Changing a minibinder against a bacterial XRE-family regulator

The target is a bacterial DNA-binding transcriptional regulator with an XRE-family helix-turn-helix domain.

Target sequence: MPASSNLTLFGKTVRRLREELGYSQEELAERAGLHRNYVGGVERGERNIALDNIVKLAKALSVRSRDLFQSLP

Starting binder sequence: QLKGLTPAQRRYVIRHERRFIFSLIVLGRVVEEEGLSERTTRLIYNFLREFFLNSLAAIPKSDAAAEAETAPVADDDPDTDAALA

Predicted complex (target, then binder):
Amino acid sequence: MPASSNLTLFGKTVRRLREELGYSQEELAERAGLHRNYVGGVERGERNIALDNIVKLAKALSVRSRDLFQSLP
Amino acid sequence: QLKGLTPAQRRYVIRHERRFIFSLIVLGRVVEEEGLSERTTRLIYNFLREFFLNSLAAIPKSDAAAEAETAPVADDDPDTDAALA
């Protein structure tokens, strides 16, 4: 799937928050109950992500789901 | 148009439609649980809708490409896989 600008912005936010916590993609995936390849693809803006998985990512990052959308216009 | 789609292309459309519908159901839960404002709810809805519409605009032209988009990739989208059972 080609990346969109909004999906790219979303993925950069996930990566930034993960890196601020010192987590590898594997550690984030484990905490979220997701696979590392999926997390990697989301961070690169390459994957369509269902909102249920966004909720899992937010919980693993210790933020609210809304916080993952902060950079979107 | 749906009548011009191969079975593989139809599965692709159905998978993405189900993913979008499921995400809207979850959005209702998130609105209530997090107390989302109307603006934030619309922002998230537009994000989900944008990707769904882009998927419909980019229906793979070949059966092989359409199957690649709908085939399971090892454990990389569990909610979509469950919805497509």

All structures here, and all verdicts on whether a change strengthens, weakens or preserves binding, are computed rather than measured.

Round 1. After F22N, the binder is predicted to bind about as before. Phe22, in the binder's first helix, rests against the target's Asp52, whereas the smaller, polar Asn22 finds no lasting partner, and the binder shifts on the target. An aromatic ring gains little from lying beside a carboxylate, which may be why this contact is dispensable. The starting design remains the current lead.

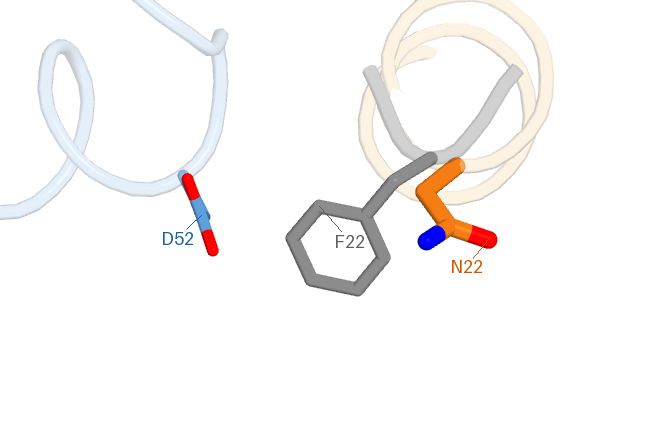
F22N beside the target's Asp52, with the old side chain in gray, the new one in orange and target residues in blue. Each close-up shows one of several predicted models, with close polar atoms joined by dashes; the text follows the consensus of the predictions, so the two can differ.

Round 2. The E34Y variant is expected to bind far less tightly than the current lead. Glu34, in the binder's first helix, lies against the target's Arg64 and Ser65. It hydrogen-bonds to the Ser65 side chain and the backbone of Ser65 and Arg66, while its own backbone bonds to Arg66. With tyrosine, no reliable bound arrangement emerges. A bulky, neutral ring probably cannot reproduce the carboxylate's bonds, and Glu34 stays.

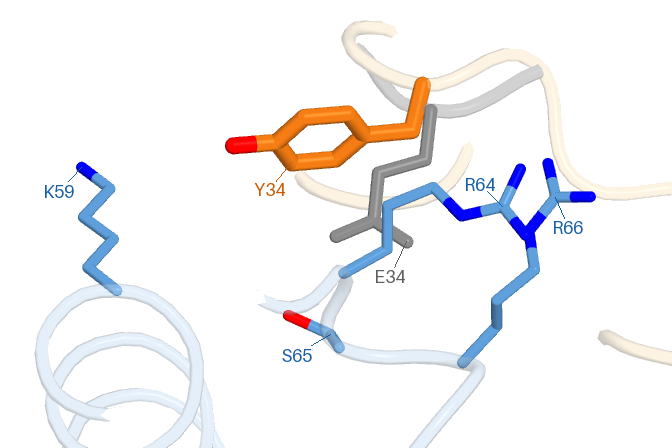
E34Y laid onto the earlier design's pose, with the target's Lys59, Arg64, Ser65 and Arg66.

Round 3. V30D, applied to the current lead, yields a much looser predicted binder. Val30 of the first helix only grazes the target's Leu51, Val55 and Ser65, yet the aspartate variant cannot be placed on the target with confidence. A likely cause is that a snug nonpolar side chain gives way to a charge, which is costly to pull out of water in such greasy surroundings. The change is dropped.

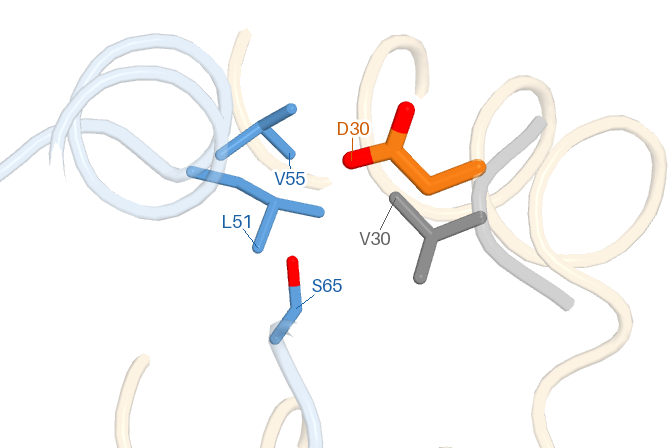
V30D near the target's Leu51, Val55 and Ser65.

Round 4. With E69Y, predicted target engagement is comparable to that of the current lead. Position 69 lies in the binder's third helix, and neither glutamate nor tyrosine keeps a contact with the target there. Elsewhere, the binder's Leu43 loses its packing against the target's Leu72, at no evident cost. A larger side chain seems to offer nothing without a surface to meet, and the lead is unchanged.

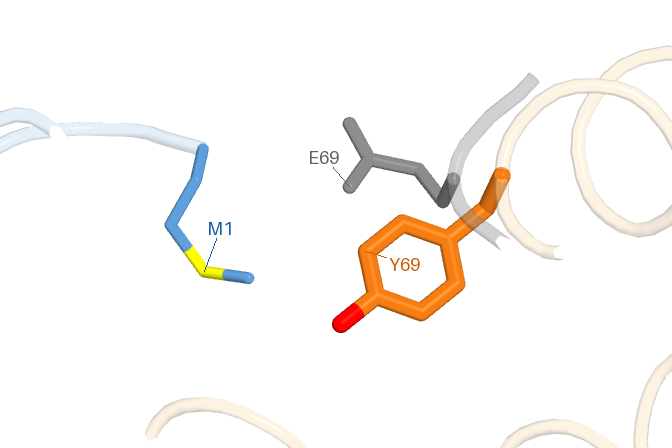
E69Y shown with the target's Met1.

Round 5. Set against the current lead, the L27I variant binds far more weakly in the prediction. Leu27, in the binder's first helix, sits against the target's Leu51, and with isoleucine the complex has no dependable geometry. The two side chains are equal in size and similarly hydrophobic, but isoleucine branches closer to the backbone. This suggests that the site requires leucine's shape as well as its nonpolar character. Leu27 is kept.

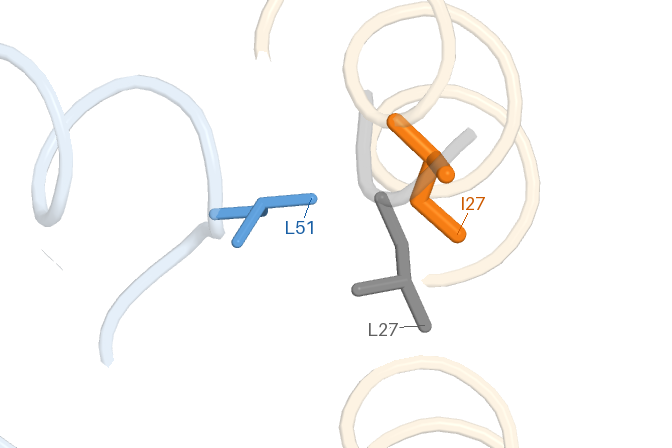
L27I next to the target's Leu51.

Round 6. In the computed comparison, L36A appears to compromise binding. Leu36, in the loop after the binder's first helix, leans on the target's Arg66, which alanine can scarcely reach. The binder's Thr40 comes to pack against Arg66, apparently without making up the loss. Arginine has a long hydrocarbon stem, and leucine probably covers it better than a methyl group can. The lead retains Leu36.

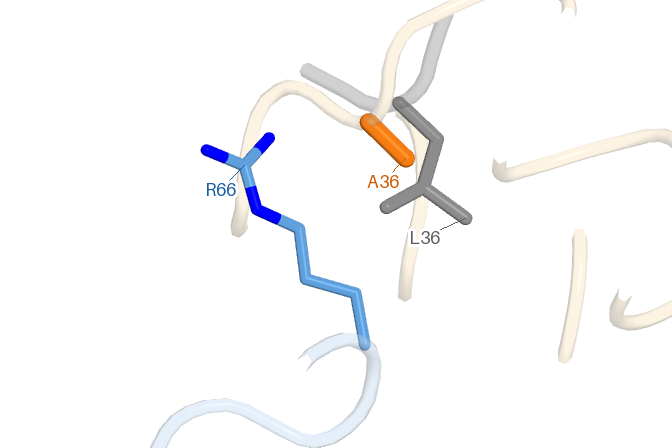
L36A beside the target's Arg66.

Round 7. After E34D, the binder is expected to bind much more loosely. Aspartate keeps the charge but is one carbon shorter, and it holds none of glutamate's contacts with the target's Arg64, Ser65 and Arg66. The binder's Thr40 gains packing against Arg66, while its Leu43 and Leu48 part from the target's Leu72 and Leu51, respectively. Charge seems to be of little use here without the reach to deliver it, so Glu34 remains.

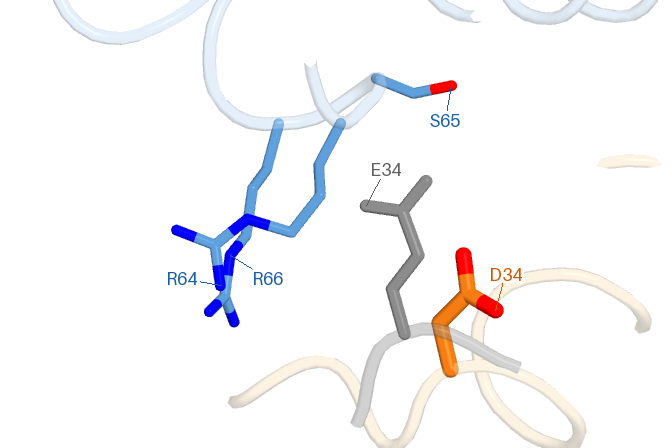
E34D with the target's Arg64, Ser65 and Arg66.

Round 8. The F47N variant is predicted to hold the target far less tightly than the current lead does. Phe47, in the binder's second helix, nestles among the target's Asn6, Leu7, Phe10, Phe69 and Leu72. With asparagine, no trustworthy placement of the binder is found. A small polar amide presumably cannot fill this largely hydrophobic pocket or match its aromatic walls. The change is set aside.

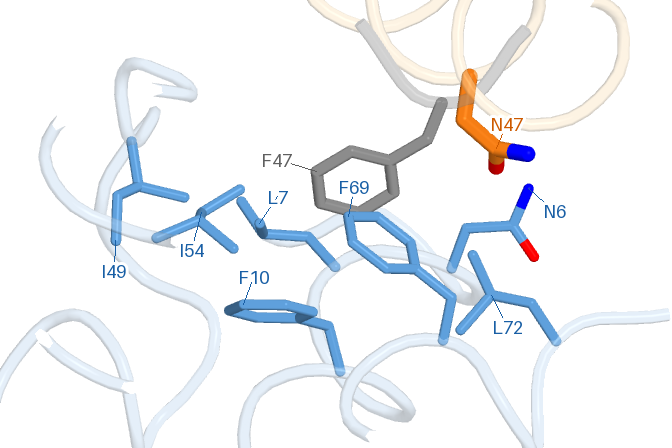
F47N laid onto the earlier design's pose, among target residues including Leu7, Phe10, Phe69 and Leu72.

Round 9. Applying L48V yields a binder computed to be roughly equivalent to the current lead. Leu48 of the second helix touches the target's Leu51. The shorter valine has no persistent contact, and the binder settles in a somewhat different position. The binder's Leu27 meets the same target residue yet did not tolerate isoleucine, so contacts with a shared partner can evidently differ in importance. With no gain, the lead keeps Leu48.

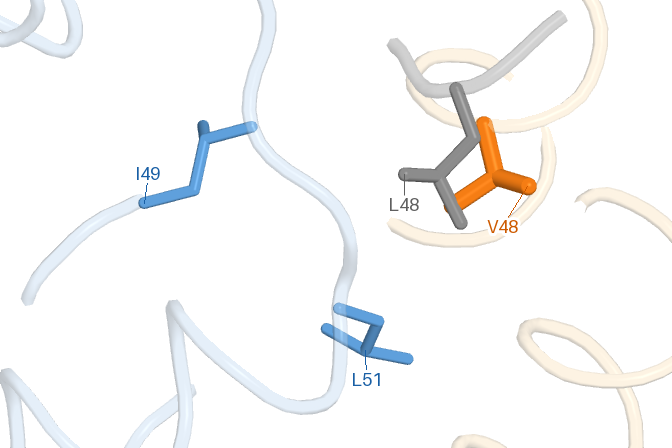
L48V near the target's Ile49 and Leu51.

Round 10. The modelled effect of F47M is reduced target engagement relative to the current lead. Methionine still meets the target's Phe10, Phe69 and Leu72 but gives up Asn6 and Leu7, while the binder's Arg19 gains a hydrogen bond to the backbone of the target's Asn48. The setback is milder than with asparagine, consistent with a flexible hydrophobic chain filling part of the space that the ring occupies. Phe47 stays.

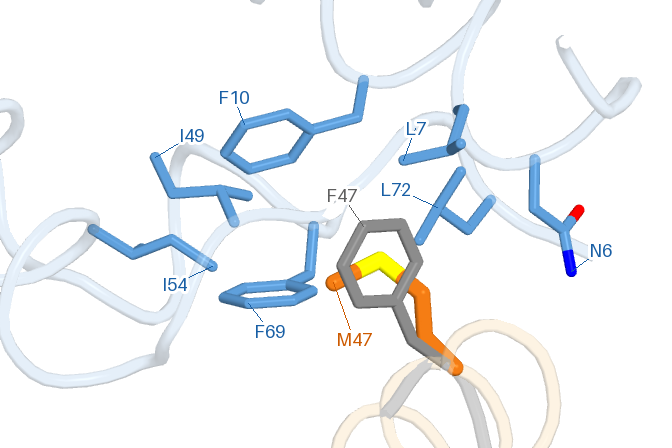
F47M among target residues including Asn6, Leu7, Phe10, Phe69 and Leu72.

Round 11. Compared with the current lead, the P72Q variant is predicted to bind more tightly. Pro72, in the binder's third helix, has no stable target contact, and Gln72 only brushes the target's Arg47. The new contacts arise elsewhere: the binder's Ser23 and Phe51 pack against the target's Leu51 and Ile49, respectively, and the backbone of its Asp76 hydrogen-bonds to the target's Asn53. Proline lacks the amide hydrogen that helices rely on, so replacing it may let this helix and its neighbors seat better. The variant becomes the current lead.

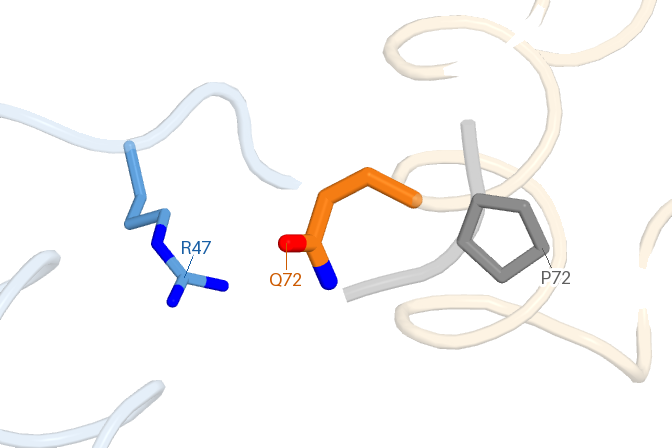
P72Q beside the target's Arg47.

Round 12. By the prediction, I44L severely compromises binding. Ile44, in the binder's second helix, spans the target's Leu51 and Phe69, whereas leucine reaches only Phe69. The binder's Leu43 also comes away from the target's Phe69 and Leu72, and its Asp77 from the target's Ala50. As at binder position 27, moving a branch point seems enough to disturb a close hydrophobic fit, although here isoleucine is preferred. The lead still carries P72Q alone.

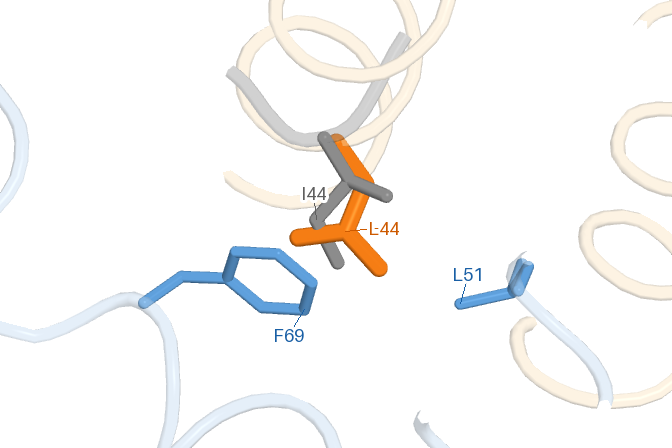
I44L with the target's Leu51 and Phe69.

Round 13. After E34Q, predicted binding is far looser. In the current lead, Glu34 forms a salt bridge with the target's Arg66 on top of its hydrogen bonds. Glutamine makes only glancing contact with the target's Arg64, Ser65 and Arg66, and the binder's Leu43 loses the target's Phe69. Glutamine has the length without the charge, and aspartate had the charge without the length, so the site appears to need both. Glu34 is retained.

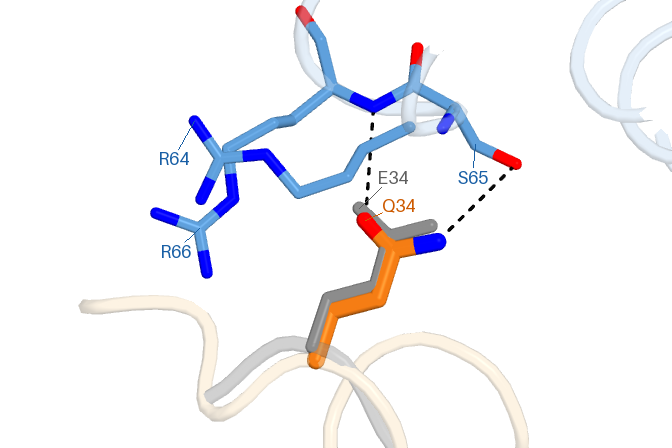
E34Q alongside the target's Arg64, Ser65 and Arg66.

Round 14. The V30A variant is expected to bind much less tightly than the current lead. Valine's light touch on the target's Val55 and Ser65 disappears with alanine. The binder's Glu34, a helical turn away, loses its packing against the target's Arg64 and its bond to the Arg66 backbone, although the binder's Phe51 gains contact with the target's Arg47. Taken with V30D, this suggests that valine is a nonpolar spacer that helps position Glu34. Val30 stays.

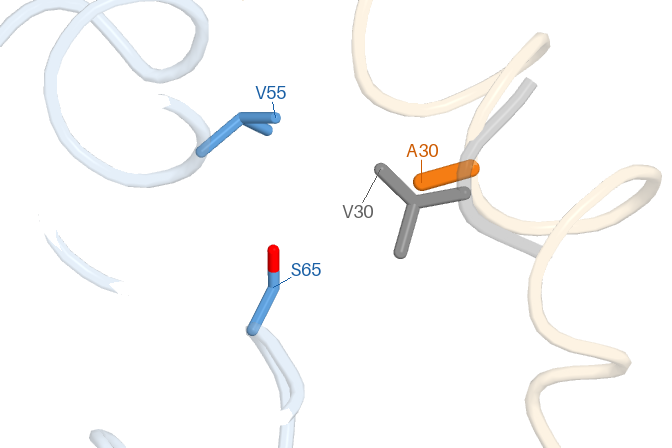
V30A near the target's Val55 and Ser65.

Round 15. L27D, introduced into the current lead, yields a far looser binder in the model. Where Leu27 packed against the target's Leu51, aspartate offers a short, charged side chain, and the binder's position becomes uncertain. Aspartate supplies neither the shape nor the hydrophobic surface of leucine, which would fit the strict preference suggested by L27I. The change is discarded.

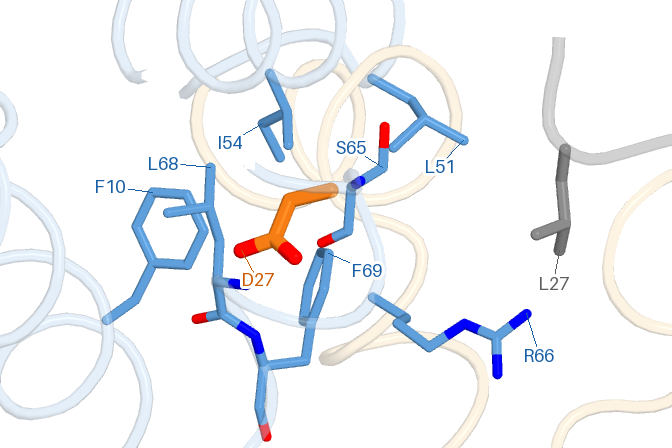
L27D laid onto the earlier design's pose, with target residues including Phe10, Leu51, Ile54 and Phe69.

Round 16. With D76G, computed target engagement falls below that of the current lead. Asp76, in the binder's third helix, lies against the target's Tyr38, forms a salt bridge with Arg47 and bonds through its backbone to Asn53. Glycine keeps only a faint contact with Asn53. The binder's Asp77 leaves the target's Ala50, and its Asp79 moves away from both an attractive partner on the target, Lys56, and a repulsive one, Asp52. The binder's Arg19 gains a bond to the target's Asn48 backbone, but the lost salt bridges and glycine's flexibility probably outweigh it. Asp76 is kept.

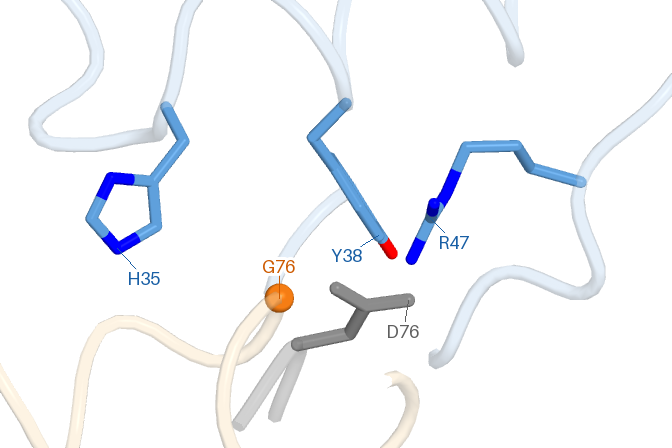
D76G with the target's His35, Tyr38 and Arg47.

Round 17. Against the current lead, the S55W variant is the weaker predicted binder. Ser55, in the binder's second helix, hydrogen-bonds to the target's Asn48, and tryptophan trades that bond for packing against the target's Pro2 and Asn48. The binder's His16 and Arg19 gain hydrogen bonds to Asn48, while its Asp77 loses the target's Ala50. These mixed gains and losses do not clearly explain the result. The lead keeps Ser55.

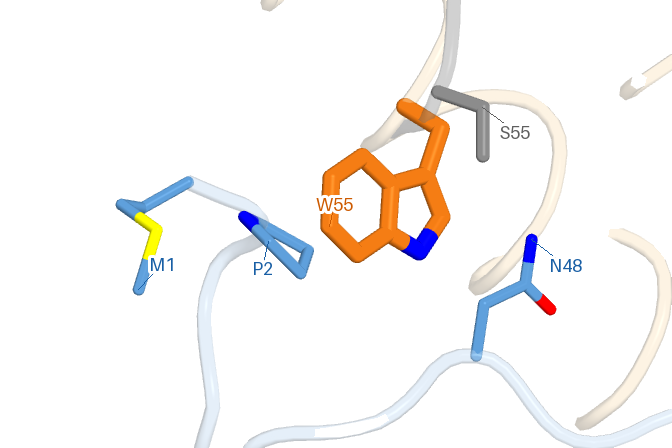
S55W near the target's Met1, Pro2 and Asn48.

Round 18. In the computed comparison, F51Q appears to boost binding. Phe51, in the binder's second helix, rests on the target's Leu7, Asn48 and Ile49. Glutamine keeps the packing with Leu7 and Asn48 and hydrogen-bonds to the Ile49 backbone, while the binder's Phe47 takes up packing against Ile49. In exchange, the binder's Arg19 and Ser23 lose packing with the target's Asn48 and Leu51, and its Asp77 nears the like-charged target residue Asp52. An amide may suit this target loop because it satisfies a backbone group that a phenyl ring cannot. The change is carried forward.

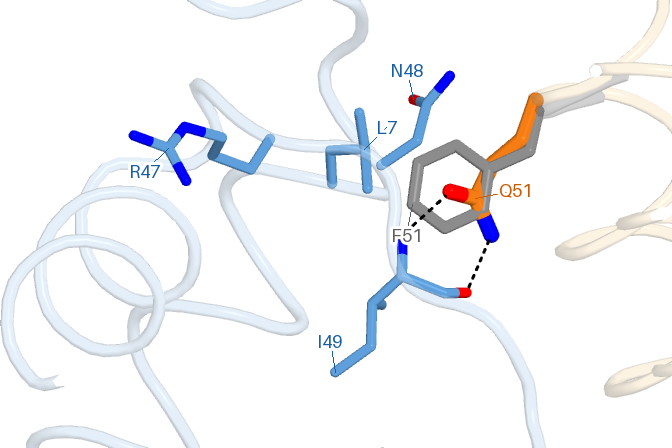
F51Q with the target's Leu7, Arg47, Asn48 and Ile49.

The best design of the series combines P72Q and F51Q. It is predicted to bind far better than the starting design, and its interface is modelled with confidence.

Final binder sequence: QLKGLTPAQRRYVIRHERRFIFSLIVLGRVVEEEGLSERTTRLIYNFLREQFLNSLAAIPKSDAAAEAETAQVADDDPDTDAALA

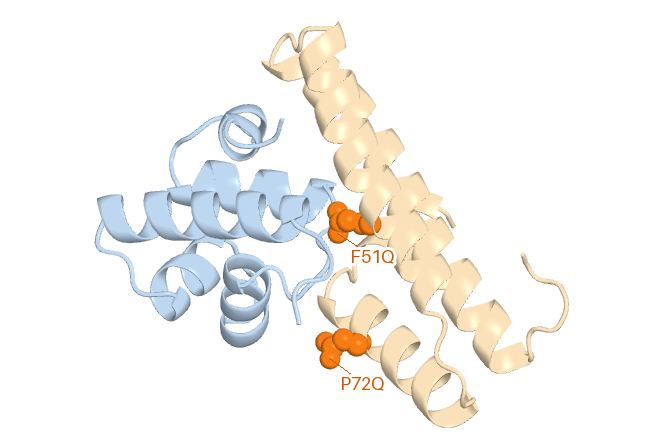
The whole final complex, with the target in pale blue, the binder in pale orange and the side chains that differ from the start as orange spheres.

For this target, the predictions favor a closely fitted hydrophobic center. On the binder, that means phenylalanine at 47 for the pocket around the target's Leu7, Phe10, Phe69 and Leu72, isoleucine at 44 across the target's Leu51 and Phe69, and leucine at 27 against Leu51. The binder's Val30 matters far more than its light contacts imply, and its Leu36 is preferred over alanine beside the target's Arg66.

Around that center, they favor well-placed polar groups. Binder position 34 needs glutamate, apparently for both its reach and its charge, to engage the target's Ser65 and Arg66. Glutamine at binder position 51 suits the backbone of the target's Ile49, serine at 55 suits the target's Asn48, and aspartate at 76 pairs with the target's Arg47. In the binder's third helix, glutamine at 72 does better than proline despite hardly meeting the target.

The predictions argue against acidic residues at binder positions 27 and 30, smaller side chains at 30, 34, 36 and 47, exchanges of leucine and isoleucine at 27 and 44, tryptophan at 55 and glycine at 76. Binder positions 22, 48 and 69 each tolerate the one replacement tried, with no predicted gain.